Substitutions in a minibinder against a Geomicrobium acetyltransferase

An isoleucine on a loop of the target, a GNAT family acetyltransferase from an unclassified Geomicrobium, met the starting design in two ways: its backbone paired with a binder strand, and its side chain offered a greasy surface for packing. The design was an 85-residue minibinder. All structures and changes in binding described here were computed, and none was measured.

Target sequence: MIIPRSDIADAEIQQFFETYWGSSKMIVSSGEYDCTMLDGYAYIDDDEQIRGLITYTLRGPACEIISLDALDEGIGIGTRLVERVERRAVDDHCEHVRVITTNDNTHALLFYQKKGFRFHRIVTGAVDDARKRKPTIPLIASNGIPIQDEIILRKGVDTNPGVR

Starting binder sequence: MKLKMEPVRLNSAEELREVVKEFPPSPSLDFARELAEKFLAEAPEGAYLTAVVQPFGHYGRAEIILVVSLFEGEELKNSVAADLR

Co-folded model of the target and the binder:
């Protein structure tokens, strides 16, 4: 079941980020975020445990996804969470939804492109720069790809579908 | 329970087995161990490995990973990740 993040106690959200991200702080080329302060949606299982979480922020005409977690693969949690953010973006009159991932993250690249996101911009060397502040970011991903660049994807939202 | 732990120094890639003994074997772990063996075999005498298990949020997906790093003195020379889930 998917519920708004605002319906979940702050302490439970903080614990989720501590457990799965090590902190709630995200540093990307678009900014630094405390994800516990962001709007979002959660997927809750029958035991009332958080099994997926998406956070986002509004930046002018853009709705930017800051984090997406789907702890159980193959049951559409990530898809449902992204779809809820897309509906919120329509309701908030955004022009597009966007997300930043890295060049090595082939699963995210596949996932977002299948959801209709397209490449918008590549920030070459952005991860190399981030590693200066976070030296624990590995040089080589588990799939053997050096982790070096940010890839920005976005998807236009149709707030006024045209009929002629 | 805290997933993050302090890096441990290793004298060989075989010592990774103890670091990750609570996790199932996987091709990702095999790849990281094999690459770490290569790091150390090609490094000058005195180089060493470190290993740490940590959460690693990367854009669009949170993961629990092993990071194996090669050091020469205080200088990081290489590193590789392995998925632990």

That isoleucine was I140, engaged by binder residues S79, V80 and A81 on the fourth strand. Elsewhere, the binder's second and third strands reached target Y20, E73, N105 and T136. Each trial was made on the template, meaning the best design so far, and compared with it.

With L35E, the binder was predicted to hold the target less firmly. L35, on the binder's second helix, had only grazed target I140, and the variant could not be placed reliably. A charged carboxylate was probably a poor neighbour for a hydrocarbon side chain, and may also have unsettled the binder's own packing.

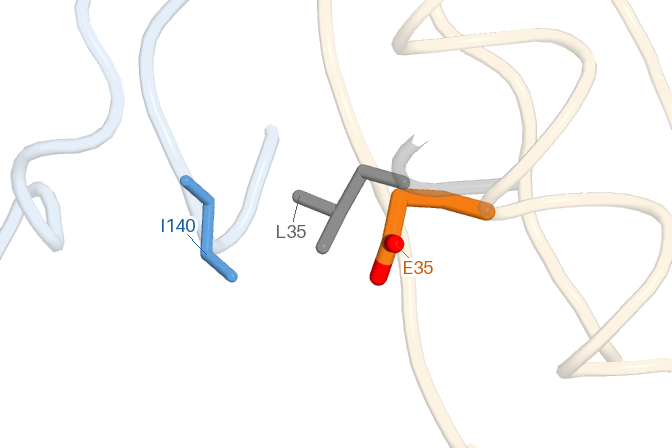
L35E is shown beside target I140, with the old side chain gray, the new one orange and the target's residues blue. Each close-up shows one of several predicted models, with close polar atoms joined by dashes; the text follows the consensus of the predictions, so the two can differ.

The F31Y variant, set against the template, was a weaker binder in the prediction. F31, on the same helix, had rested against target G144. Glycine lets a ring lie close to the backbone, so there may have been little room for an added hydroxyl, though no dependable model of the complex emerged to show this.

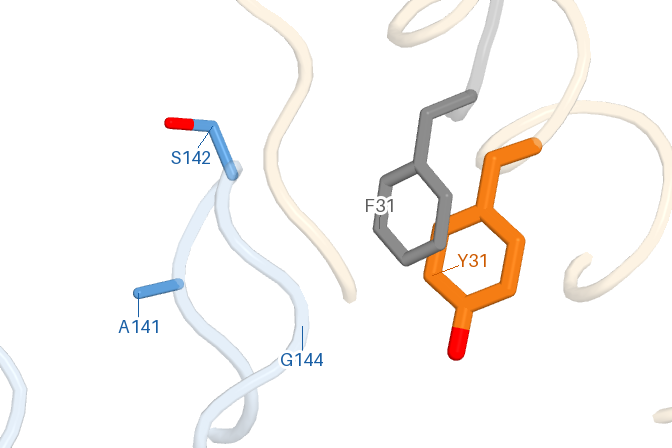
F31Y is shown with target A141, S142 and G144.

Against the template, V67I and L76R together were predicted to leave a poorer binder. V67, on the third strand, had packed against target P138, while L76, on the fourth, had brushed target L139. The variant's placement was uncertain. Either extra bulk or a charge beside these nonpolar residues could have been responsible.

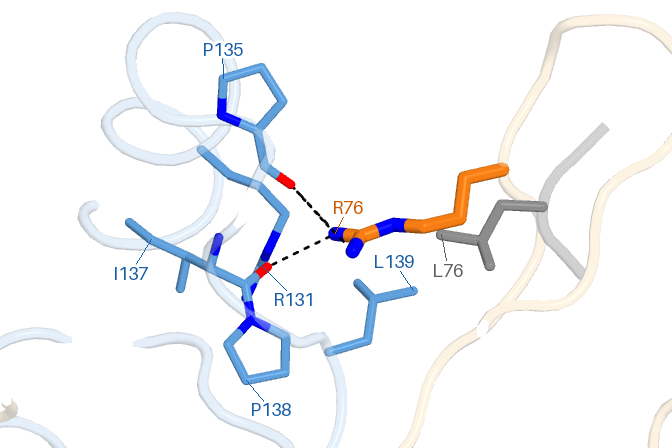
L76R is shown with target R131, P135, I137, P138 and L139.

The binder bearing L35W was computed to underperform the template. The helix leucine's faint contact with target I140 gave way to no trustworthy arrangement. Since both a charged and a bulky replacement had lost, this position seemed to suit a nonpolar side chain of moderate size.

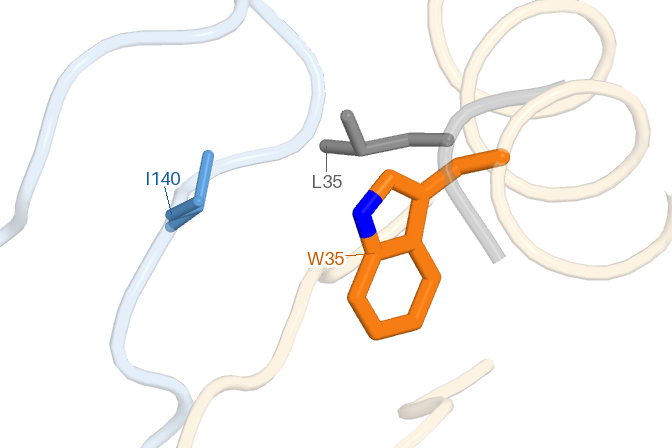
L35W, laid onto the earlier design's pose, is shown beside target I140.

Once G60W was made, the binder was expected to grip the target more loosely. G60, in the loop between the second and third strands, had scarcely reached target L68, and the variant's position was unresolved. Glycine permits backbone angles that other residues resist, so tryptophan may have strained the turn or simply not fitted.

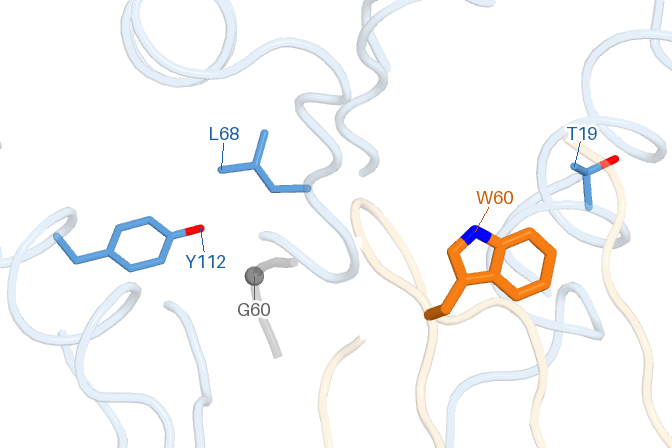
G60W, laid onto the earlier design's pose, is shown with target T19, L68 and Y112.

For P55I, the predicted call was worse. P55, on the second strand, had lain against the ring of target Y20, and no reliable complex was obtained with isoleucine. The side chain stayed nonpolar, which suggested that proline's compact shape or backbone restraint mattered.

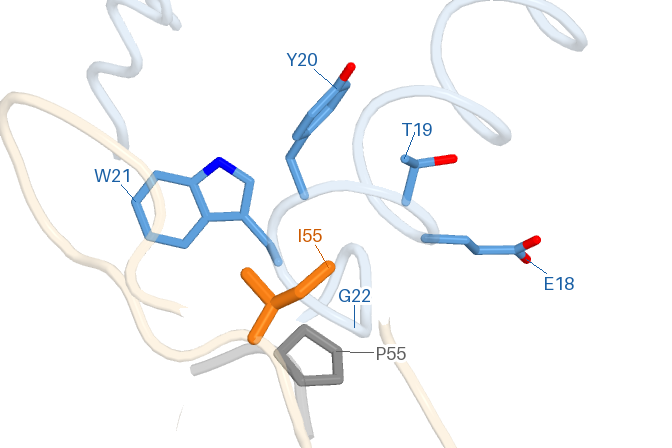
P55I is shown with target residues E18 through G22, including Y20.

With R61L, the modelled binder held the target less firmly. R61, on the third strand, had packed against target E73 and formed a salt bridge with it. Leucine could not supply that charge pairing, a plausible cause of the loss, although the variant could not be located with confidence.

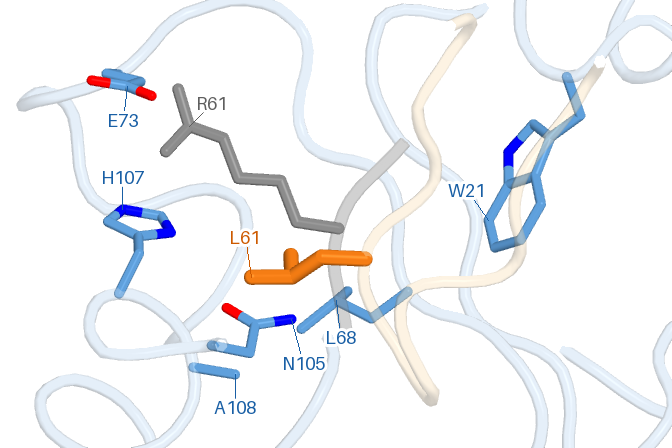
R61L is shown with target residues including L68, E73 and N105.

The variant combining F39Y and F56E was predicted to be a weaker binder than the template. F39, on the second helix, had lightly touched target I140, and F56, on the second strand, had skimmed target Y20 and P138. Both substitutions added polarity near hydrophobic groups, but the uncertain model could not separate their effects.

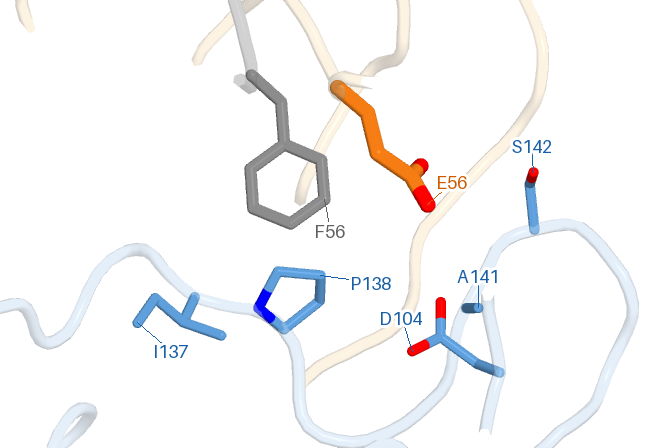
F56E is shown with target residues including I137, P138 and A141.

Against the template, A62V was predicted to leave a poorer binder. The methyl group of A62, on the third strand, had sat against target Y20. Valine yielded no convincing placement, perhaps because its branched side chain crowded a spot that alanine already filled.

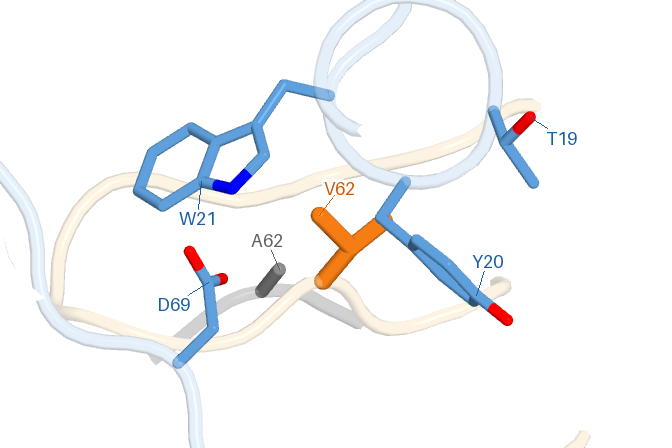
A62V, laid onto the earlier design's pose, is shown with target T19, Y20, W21 and D69.

The binder bearing L70V outperformed the template in the prediction. Neither leucine nor valine at this third-strand position made lasting contact with the target. Elsewhere, binder L35 and F39 now packed against target I140, while binder H58 stopped packing against target N105. The smaller side chain may have let the helix settle differently against the sheet, an indirect effect. L70V was carried forward.

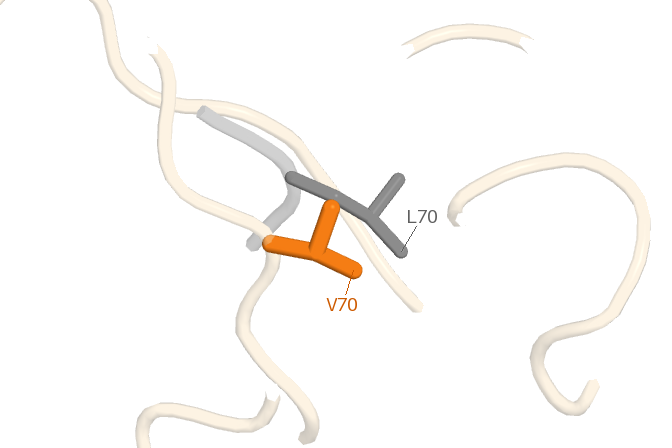
L70V is shown alone, with no target residue close enough to be drawn.

Once P55R and S79Y were made, the binder was expected to grip more loosely than the new template. P55 had been lying against target S23; the arginine instead packed on Y20 and hydrogen-bonded to the T19 backbone. S79 had bonded to the backbone of target L139 and I140, whereas the tyrosine only packed on P135. The binder shifted: its S26, P27 and S28 reached target S142, G144 and I140 respectively, while F31, L35 and F39 lost their packing on that loop. The new contacts apparently did not replace the old, though neither substitution could be singled out.

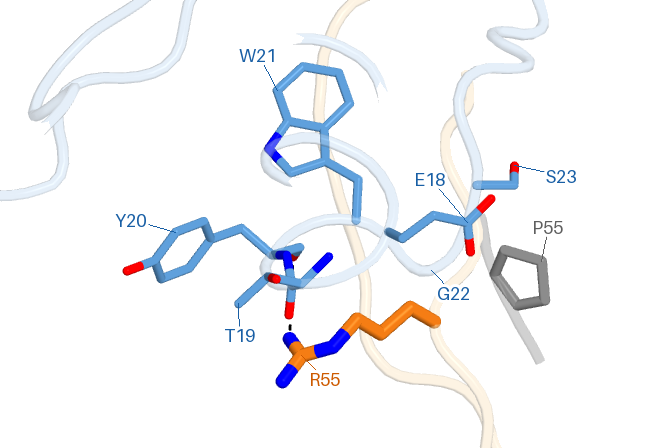
P55R is shown with target residues E18 through S23, including T19 and Y20.

For H58W with R61G, the computed call was worse. In this template, H58 on the second strand lay among target I27, K134 and I137. R61 now formed its salt bridge with target D104, hydrogen-bonded to T102 and packed on N105. The variant had no well-defined placement. Removing the arginine could have sufficed, as R61L suggested, so tryptophan's own effect remained unknown.

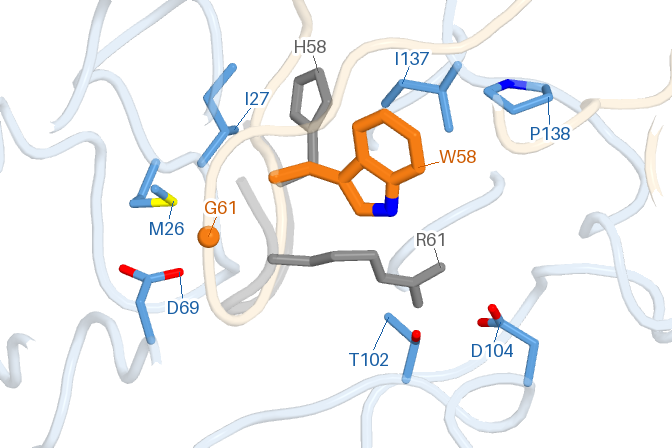
H58W and R61G are shown with target residues including I27, T102, D104 and I137.

With D83R, the binder was predicted to hold the target far less firmly. D83, just past the fourth strand, had hydrogen-bonded to target S142, and the variant could not be positioned reliably. A short carboxylate readily accepts a hydrogen bond from serine; a long, positive donor probably could not take over that role.

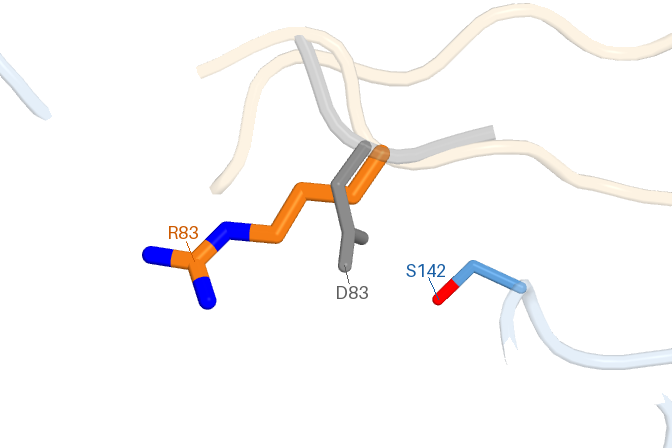
D83R, laid onto the earlier design's pose, is shown beside target S142.

The H58Y variant, set against the template, was a far stronger binder in the prediction. Tyrosine kept the histidine's packing against target I27, K134 and I137 and added a hydrogen bond to T136. Backbone hydrogen bonds also appeared from binder F56 to target W21 and from binder A81 to target S142. A ring with a polar tip seemed well matched to this mostly greasy pocket with a polar edge. H58Y joined L70V in the template.

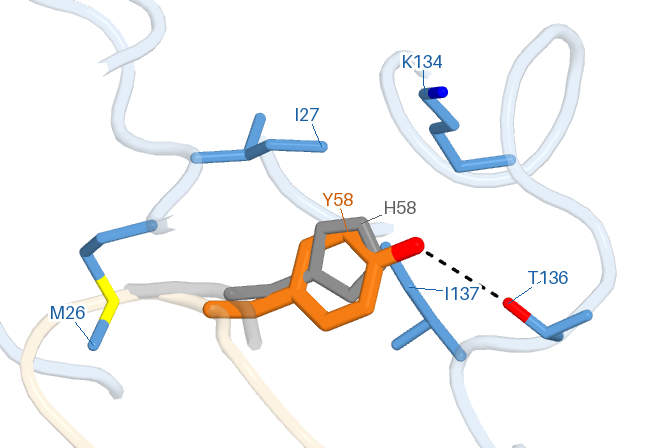
H58Y is shown with target M26, I27, K134, T136 and I137.

Against that template, S26G and F39W together were predicted to leave a better binder. Position 26, in a binder loop, had no persistent target contact before or after. F39 had packed on target I140, which tryptophan only grazed. Binder F31 also lost a contact with target S142, and binder R85 lost a hydrogen bond to the target Y20 backbone. These contacts did not explain the gain, and neither substitution was tested alone. Both were kept.

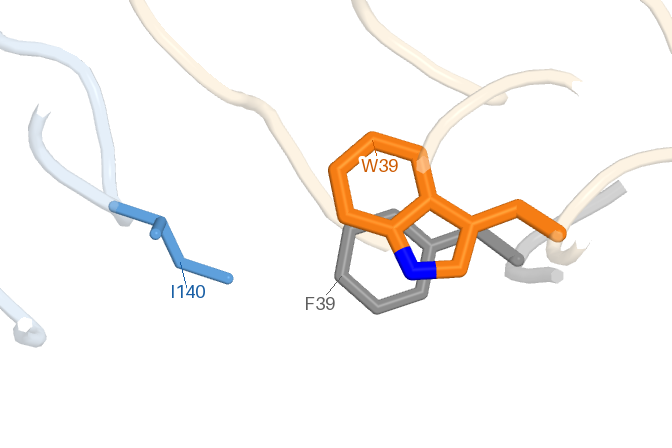
F39W is shown beside target I140.

The binder bearing E63M was computed to perform about like the template. At this third-strand position, glutamate and methionine alike made only glancing contact with target Y20 and W21. Binder Y59, R61 and I65 gained contacts with target E150, T102 and P138 respectively, but Y58 lost its hydrogen bond to T136. These changes may have offset each other, and the substitution was not kept.

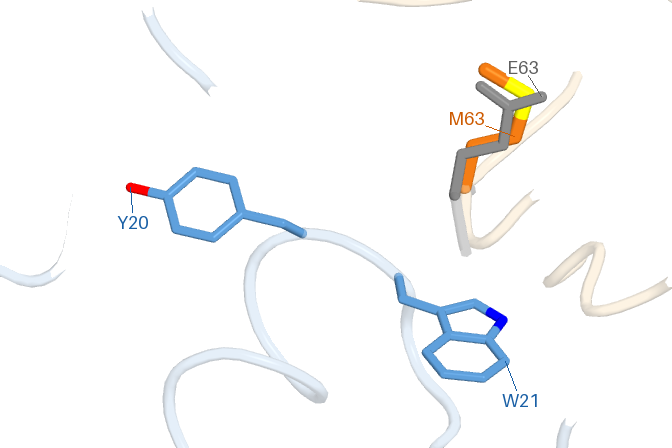
E63M is shown with target Y20 and W21.

The best design overall carried S26G, F39W, H58Y and L70V. It was predicted to bind far better than the start, with a confidently modelled interface.

Final binder sequence: MKLKMEPVRLNSAEELREVVKEFPPGPSLDFARELAEKWLAEAPEGAYLTAVVQPFGYYGRAEIILVVSVFEGEELKNSVAADLR

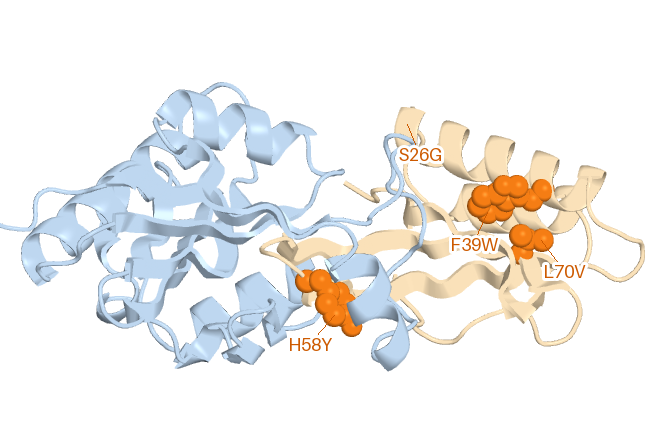
The whole final complex is shown with the target pale blue, the binder pale orange and the side chains that differ from the start as orange spheres.

The predictions favored a binder that paired backbone with the target in two places: S79 and A81 with target I140, and G57 and Y59 with target I27. Along the I140 loop, they favored nonpolar packing from binder F31, L35 and V80, and a short acceptor at position 83 for target S142. Position 58 was best served by a tyrosine that packed among target I27, K134 and I137 and bonded to T136, and position 61 by an arginine near target D104. Binder A62 and I64 supplied nonpolar cover around target Y20 and W21.

The predictions disfavored charge or bulk at binder position 35, a hydroxyl on the ring at 31, replacing P55, enlarging G60 or A62, losing the arginine at 61 and, especially, an arginine at 83. Valine at 70 was favored without touching the target, and G26 and W39 were supported only as a pair.